# Reshaping an antibody Fv against a P2X7-like intracellular domain

The starting design is an antibody Fv, a pair of heavy and light variable domains. Its target comes from a P2X purinoreceptor 7 intracellular domain-containing protein of the frog family Pipidae. Every structure and effect on binding described here is computed, not measured.

Target sequence: MSGYNDFMFYESDYEDGESDYEGTCDWCKCDHCSYIGEYNLCCQDIPKIFRKTQEYGVPCITLHPGFEPVVLNDFVLETAYCGYHPYKNWENYYPQYRYTAYRQLVRWCWGYLGKNNRVQLPSCAISKIRRTFN

Starting design: VH: QVQLVESGGGVVQPGRSLRLSCAASGFTFSNKFLHWVRQAPGKGLEWVALITPNGDNKYYSDSVKGRFTISRDNSKNTLYLQLKSLRPDDTAVYYCVGDEEGTYSDLFAHWGQGTLVTVSS VL: DIQMTQSPSSLSASIGDRVTITCRASRHFILFVNWYQHKPGRAPKLLIYENSNLQAGVPSRFSGSGSGTDFTFTISSLQPEDFATYYCQQDFVSPNAFGGGTKVDIK

In silico complex, binder last:
Amino acid sequence: MSGYNDFMFYESDYEDGESDYEGTCDWCKCDHCSYIGEYNLCCQDIPKIFRKTQEYGVPCITLHPGFEPVVLNDFVLETAYCGYHPYKNWENYYPQYRYTAYRQLVRWCWGYLGKNNRVQLPSCAISKIRRTFN
Amino acid sequence: QVQLVESGGGVVQPGRSLRLSCAASGFTFSNKFLHWVRQAPGKGLEWVALITPNGDNKYYSDSVKGRFTISRDNSKNTLYLQLKSLRPDDTAVYYCVGDEEGTYSDLFAHWGQGTLVTVSS
Amino acid sequence: DIQMTQSPSSLSASIGDRVTITCRASRHFILFVNWYQHKPGRAPKLLIYENSNLQAGVPSRFSGSGSGTDFTFTISSLQPEDFATYYCQQDFVSPNAFGGGTKVDIK
């Protein structure tokens, strides 16, 4: 269970916001942020994500050419879910897609975090994931 | 093998300007996020500024915003910090700082030896 | 902006002592914390990165731990070369921030 402890609790944290809406975001530098609950963070304020966007000259992590294939691809998410949860079935419903997408984003940006290490994800990415798998 | 060498420090009066330089070698300069960090006498380390590899984006601490300008010349493997409107509390050793090649964090693995800026009347 | 509160600000210890230094972040983010050693007249040196990873060439008596808002740096058996000032640094959310430092002096 070490190495997977962040999935069972961690991914549910990204579902805590009440609504995903497009109101004015004065803290947004990437032009793709949304208000999500109490935790609003621009991807350009997260150094690892900021550096990833700068390498490809994009203003937002959701516009990075790796975002869609890593985070939003149905077949990649199914395969990743099976690796993350070898004793559970892929049931092909939207919460499994969203939870797997959050974990894919974490692995893509930070790699393996270890037990008890969690990161806050940027609102632009969470919003995009929710809109894609609703 | 990574070397970062700062220069341009000195003693200046308040309100004057200085330009610090950092000559770099032993790595691919154009791929690096680069920083300035300073330490005032008897005080802790303070991050000052960040510049992206292509030089298009620049970030500053609130203490220097509007007065300092970070820049780089990738053809000369040189990082710069232009210090304007200097105050006595800008007195510090200024360090040029680079990350590990291929990292995606503000991990300050490579430091120069520092250059002293003293602002006094 | 995130502030890092480092404690104690100074301590005195004898060779062989176990030394523990803490940092607390001002917000409820998961943070990555790096630890640096700084001796007067020299450049700071990275010891620990991303909470607990030992930088190459750093002796194993140095360790880091913690998550959430509370982070700990430990020297298991203090050596003569370890008398220095130690800094934590968060690099998860811009702008990055250093703690105020902990001076470790010989007793």

The prefixes H: and L: mark the binder's heavy and light chains, and residues without a prefix belong to the target. Numbering is sequential along each chain and follows no antibody scheme.

The heavy chain sits against a target helix, where H:Phe33, H:Thr52 and H:Tyr59 gather around Phe50, and H:Asp99 and H:Asp106 form salt bridges with Arg51. The light chain covers a largely hydrophobic surface that includes Leu41, Trp110, Leu113 and Val119, while L:Glu50 pairs with Lys48. Each variant is built on the best design so far, called the template, and compared with it.

## Tyrosine in place of H:His35

H:His35, in CDR-H1, only grazes Arg51. The prediction flags this change as a possible loss of affinity. The variant cannot be placed reliably on the target, so no contacts explain the loss, and histidine stays.

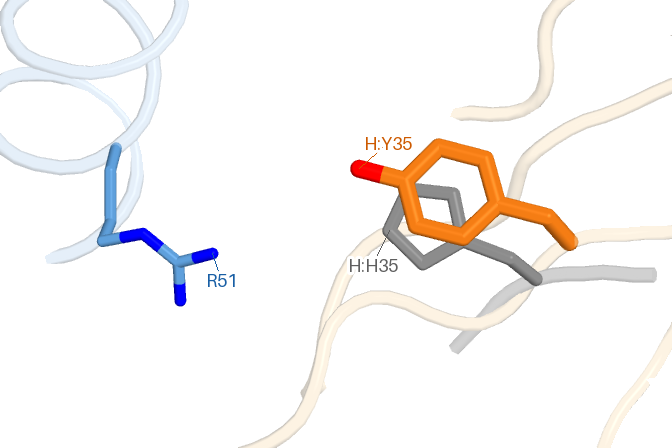
Tyrosine (orange) in place of H:His35 (gray), with the target's Arg51 (blue). Each close-up shows one of several predicted models, with close polar atoms joined by dashes; the discussion ignores those that don't recur across predictions.

## Arginine in place of H:Phe33 and tyrosine in place of H:Asn57

H:Phe33, in CDR-H1, rests against Phe50, Arg51 and Gln54, while H:Asn57, in CDR-H2, brushes Gln54. Set against the template, the variant's predicted affinity comes out far behind. No dependable pose emerges. Trading a ring for a positive charge beside Arg51 may be unfavorable, but the two changes cannot be separated.

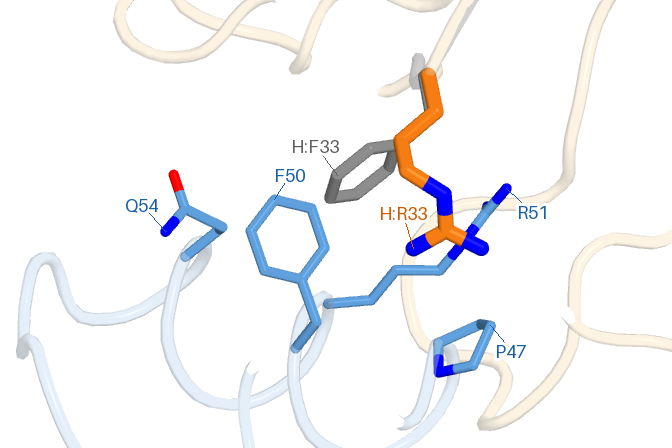
Arginine in place of H:Phe33, laid onto the earlier pose, with Pro47, Phe50, Arg51 and Gln54.

## Tyrosine in place of L:Ile30

L:Ile30, in CDR-L1, lies along the loop residues Asn117, Arg118 and Val119. In comparison with the template, this binder shows essentially no change in predicted affinity. Tyrosine touches Arg118 and Val119 and hydrogen-bonds to Arg118, which may just offset the lost contact with Asn117. The template stands.

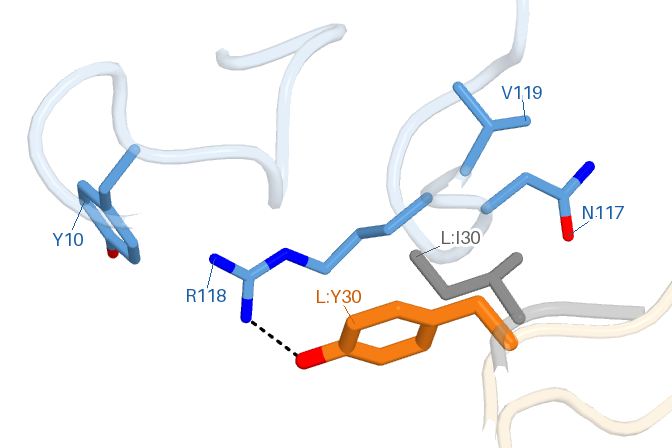
Tyrosine in place of L:Ile30, with Tyr10, Asn117, Arg118 and Val119.

## Tryptophan in place of H:Phe33 and serine in place of L:Ile30

The phenylalanine meets Phe50, Arg51 and Gln54, and the isoleucine meets the loop from Asn117 to Val119. The modelled complex is likely tighter with both changes, and this variant becomes the template. Tryptophan offers a broader ring to the same helical residues, while L:Ser30 makes a main-chain hydrogen bond with the backbone of Arg118. Either could account for the gain.

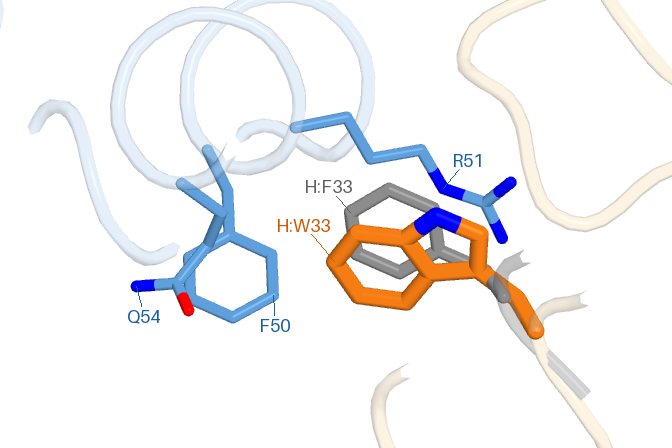
Tryptophan in place of H:Phe33, with Phe50, Arg51 and Gln54.

## Phenylalanine in place of H:Tyr104 and alanine in place of L:Phe32

H:Tyr104, in CDR-H3, lies against Lys48, Arg51 and Lys52, with hydrogen bonds to Glu55 and the Lys48 backbone. L:Phe32, in CDR-L1, covers Trp110, Leu113 and Val119. Judged against the template, the variant's predicted hold is looser.

The pose shifts: alanine makes no lasting contact, H:Phe104 moves to Leu113, Asn117 and Val119, and Lys48 pairs with H:Glu101 instead of L:Glu50. Removing both the hydroxyl and the light-chain ring may encourage this rearrangement.

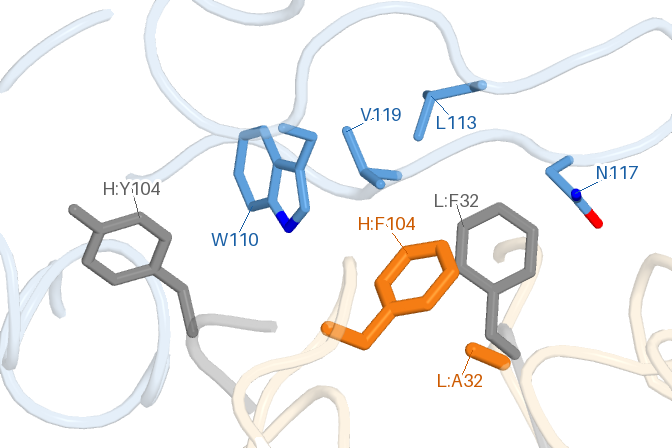
Phenylalanine in place of H:Tyr104 and alanine in place of L:Phe32, with the old binder laid onto the new pose beside Trp110, Leu113, Asn117 and Val119.

## Tyrosine in place of H:Ser105

H:Ser105, in CDR-H3, makes a backbone hydrogen bond to Arg51. The calculation flags a possible affinity loss. Tyrosine leans on Lys48 but gives up that bond, and neighboring H:Tyr104 loses its hydrogen bonds and its contact with Arg51. The bulky ring probably disturbs the seating of the loop.

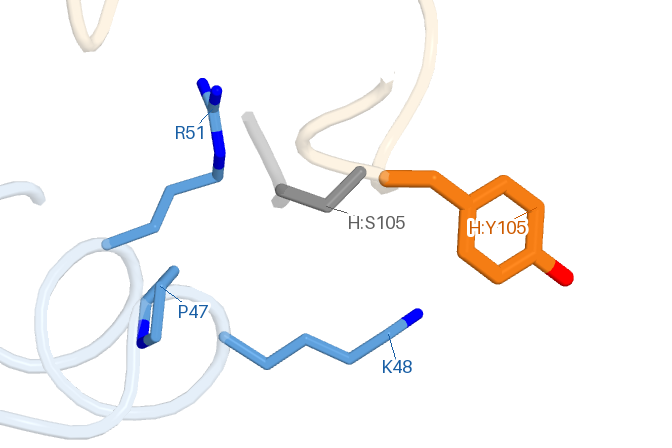
Tyrosine in place of H:Ser105, with Pro47, Lys48 and Arg51.

## Arginine in place of H:Ser105

The template still has serine here, with its backbone bond to Arg51. The arginine variant's expected affinity comes out behind. That bond survives and arginine lies against Lys48, but the salt bridge from L:Glu50 to Lys48 disappears. Both large replacements disrupt contacts around Lys48, suggesting that this position suits a small residue.

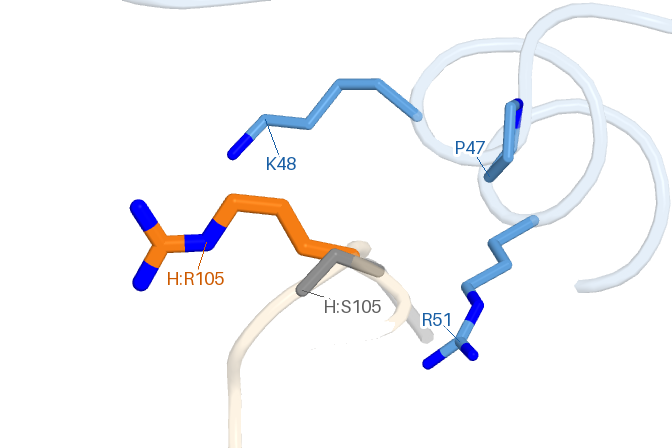
Arginine in place of H:Ser105, with Pro47, Lys48 and Arg51.

## Leucine in place of L:Phe32

The ring of L:Phe32 sits on Trp110, Leu113 and Val119. Compared with the template, the leucine variant shows about the same computed affinity. Leucine reaches only Val119, but L:Asn51 gains a hydrogen bond to Asn117, L:Phe92 meets Leu41 and L:Val93 meets Asp45. These additions may compensate for the smaller side chain. Phenylalanine stays.

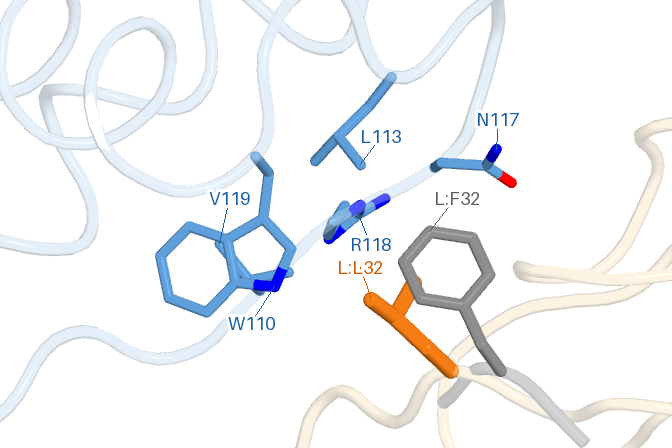
Leucine in place of L:Phe32, with Trp110, Leu113, Asn117, Arg118 and Val119.

## Phenylalanine in place of H:Tyr104 and tryptophan in place of L:Phe32

H:Tyr104 runs along the target from Lys48 to Glu55, and L:Phe32 occupies the patch around Trp110. The predicted complex is likely far looser than with the template. The model yields no trustworthy pose. Tryptophan may crowd the patch, or the missing hydroxyl may matter, but neither change is tested alone.

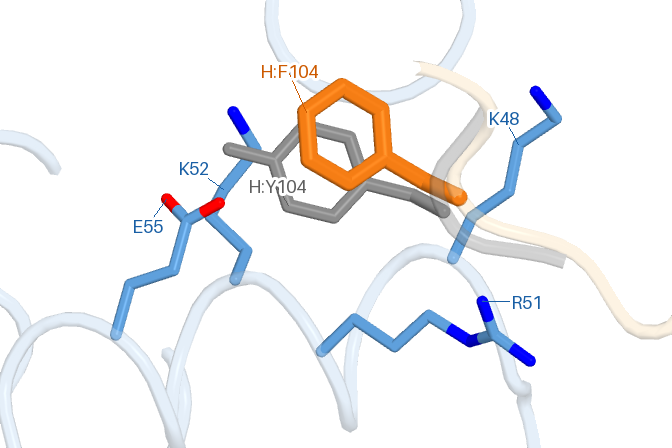
Phenylalanine in place of H:Tyr104, with Lys48, Arg51, Lys52 and Glu55.

## Tyrosine in place of L:Val93

L:Val93, in CDR-L3, makes a hydrophobic contact with Leu41. Judged against the template, this variant's modelled hold is looser. Tyrosine keeps Leu41 and adds a hydrogen bond to Gln120, while L:Leu31 reaches Leu113. These contacts do not explain the loss.

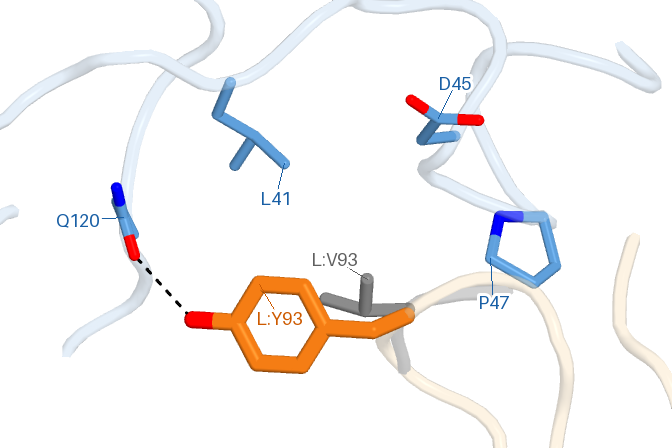
Tyrosine in place of L:Val93, with Leu41, Asp45, Pro47 and Gln120.

## Asparagine in place of H:Asp56 and H:Tyr104, isoleucine in place of L:Leu31, and tryptophan in place of L:Ser94

H:Asp56 and L:Leu31 have no persistent target contact. H:Tyr104 engages Lys48, Arg51, Lys52 and Glu55, and L:Ser94, in CDR-L3, touches Asp45 and bonds to it backbone to backbone. The prediction flags a possible affinity gain, and all four changes enter the template.

L:Trp94 keeps the Asp45 contacts and extends over Pro47 and Phe50, and L:Ile31 meets Leu113 and Asn117. H:Asn104 touches only Arg51, H:Asn56 remains unengaged, and H:Trp33 and H:Asn57 release Gln54. New hydrophobic burial plausibly outweighs the losses, though no single change can take the credit.

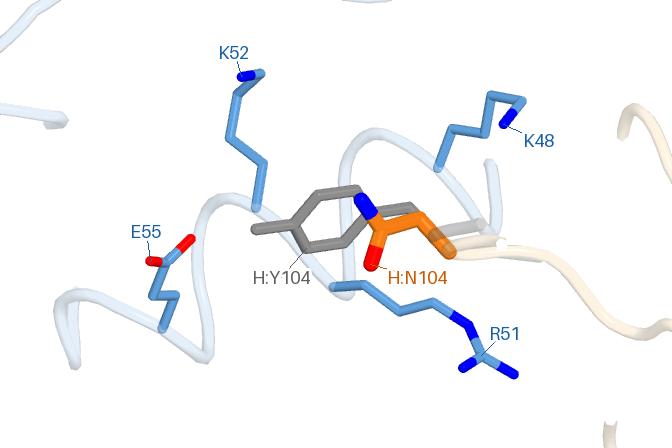
Asparagine in place of H:Tyr104, with Lys48, Arg51, Lys52 and Glu55.

## Tyrosine in place of H:Asp99, leucine in place of H:Asn104, glycine in place of L:Phe32, and glutamate in place of L:Asp91

H:Asp99 forms a salt bridge with Arg51, which H:Asn104 also touches. L:Phe32 contacts Lys48, Trp110 and Leu113, and L:Asp91 skims Pro47. Set against the template, the variant's computed affinity comes out far behind.

Tyrosine touches Arg51 without pairing with its charge, leucine moves to Leu113, glycine loses contact, and glutamate still only skims Pro47. The L:Glu50 salt bridge also breaks. Losing charge pairing and hydrophobic cover together is a likely cause.

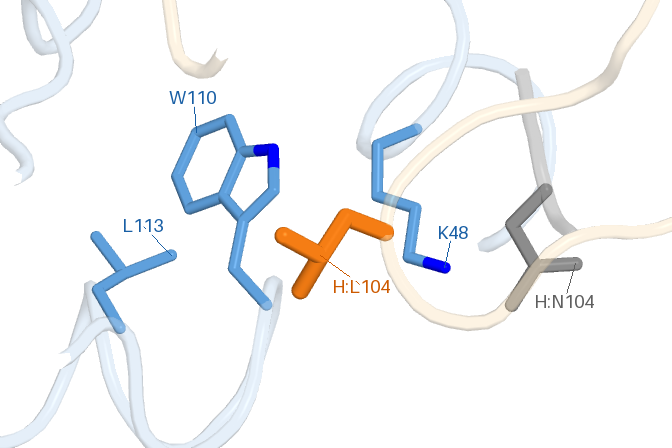
Leucine in place of H:Asn104, with the old binder laid onto the new pose beside Lys48, Trp110 and Leu113.

## Aspartate in place of H:Thr103

H:Thr103, in CDR-H3, has no stable partner on the target. In comparison with the template, the aspartate variant shows no clear change in predicted affinity. It gains a backbone hydrogen bond to Arg51 but no salt bridge, so the new charge apparently adds little. Threonine stays.

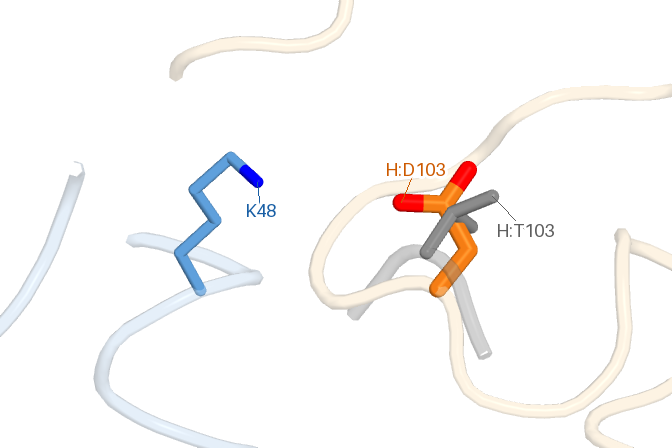
Aspartate in place of H:Thr103, with Lys48.

## Asparagine in place of H:Thr103

A neutral amide now replaces the same unengaged threonine. The modelled complex is likely no tighter or looser, and the template stands. Asparagine scarcely reaches Arg51, consistent with a peripheral position that tolerates small polar residues.

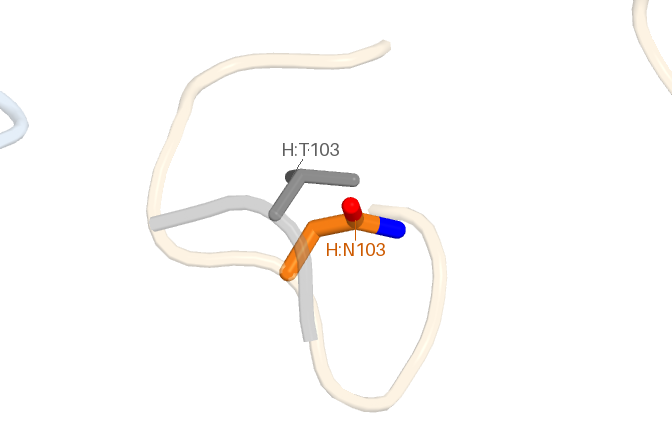
Asparagine in place of H:Thr103, with no target residue near enough to draw.

## Phenylalanine in place of L:Arg27

L:Arg27, in CDR-L1, makes only glancing contact with Gln120. Judged against the template, the variant's predicted hold is firmer, and the change is kept. The ring settles against Tyr39, Leu41 and Gln120, probably burying nonpolar surface that arginine leaves exposed. The gain comes even though Lys48 loses its contact with L:Phe32 and its salt bridge with L:Glu50.

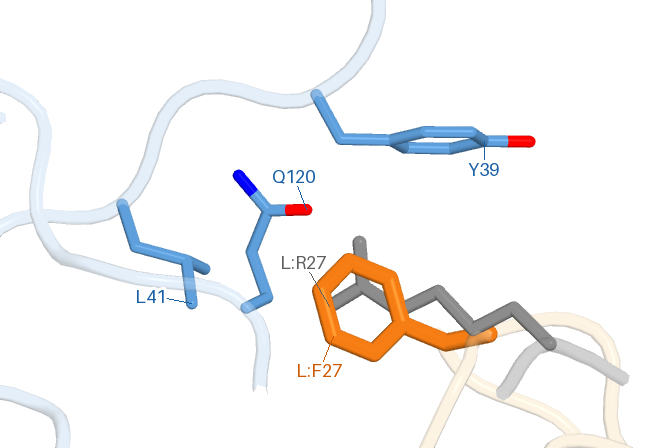
Phenylalanine in place of L:Arg27, with Tyr39, Leu41 and Gln120.

## Phenylalanine in place of H:Trp33, serine in place of H:Asn104 and L:Trp94, and isoleucine in place of L:Ser30

H:Trp33 covers Phe50 and Arg51, and H:Asn104 now touches Lys48. L:Trp94 spans Asp45, Pro47 and Phe50, while L:Ser30 meets Val119 and bonds to the Arg118 backbone. The calculation flags a possible large loss of affinity.

Phenylalanine keeps the same partners, but H:Ser104 and L:Ile30 make no lasting contact, and L:Ser94 retains only Asp45. Three changes restore starting residues, which suggests that the earlier replacements matter collectively, although the share due to H:Ser104 is unknown.

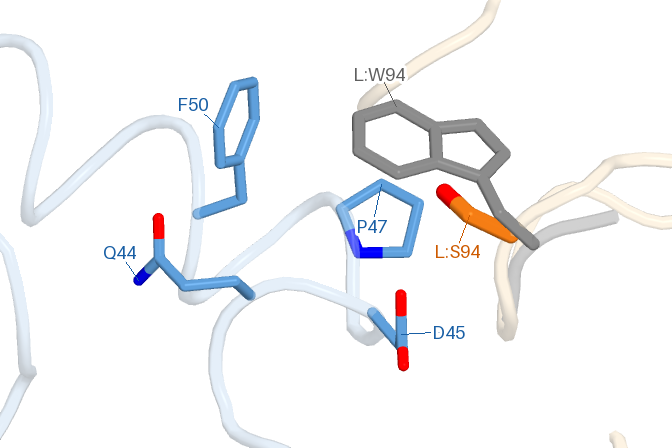
Serine in place of L:Trp94, with Gln44, Asp45, Pro47 and Phe50.

## The accumulated changes

The best design overall carries H:Trp33, H:Asn56, H:Asn104, L:Phe27, L:Ser30, L:Ile31 and L:Trp94. Its interface is modelled with confidence, and its predicted binding is far better than that of the starting design.

Final sequence: VH: QVQLVESGGGVVQPGRSLRLSCAASGFTFSNKWLHWVRQAPGKGLEWVALITPNGNNKYYSDSVKGRFTISRDNSKNTLYLQLKSLRPDDTAVYYCVGDEEGTNSDLFAHWGQGTLVTVSS VL: DIQMTQSPSSLSASIGDRVTITCRASFHFSIFVNWYQHKPGRAPKLLIYENSNLQAGVPSRFSGSGSGTDFTFTISSLQPEDFATYYCQQDFVWPNAFGGGTKVDIK

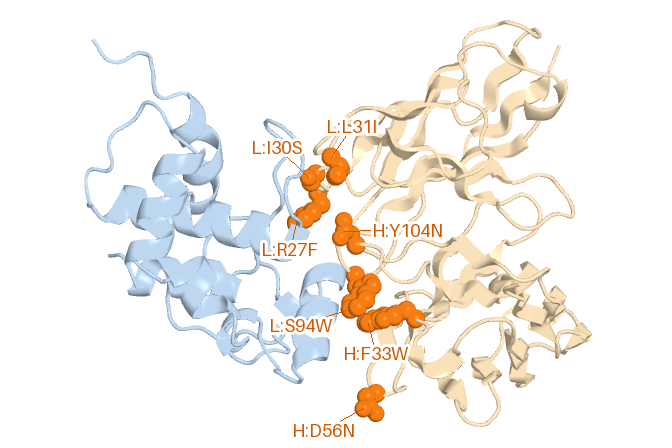
The whole final complex, with the target pale blue, the binder pale orange and the side chains that differ from the start as orange spheres.

## What this target wants from a binder

The predictions favor aromatic side chains over the target's nonpolar surfaces: H:Trp33 and L:Trp94 around Phe50, L:Phe27 at Tyr39 and Leu41, and L:Phe32 and L:Phe92 over Trp110 and Val119. Only the gain from L:Phe27 is isolated, and leucine serves about as well as L:Phe32.

The favored designs keep the acidic H:Asp99 and H:Asp106 paired with Arg51, whereas the salt bridge to Lys48 appears dispensable. Small, polar L:Ser30 and aliphatic L:Ile31 suit the loop around Asn117, and L:Trp94 preserves a backbone bond to Asp45.

The predictions disfavor bulky residues in place of H:Ser105 and tyrosine in place of H:His35 or L:Val93. From combined changes only, they also argue against arginine in place of H:Phe33, phenylalanine in place of H:Tyr104, removing the charge of H:Asp99, and glycine, alanine or tryptophan in place of L:Phe32.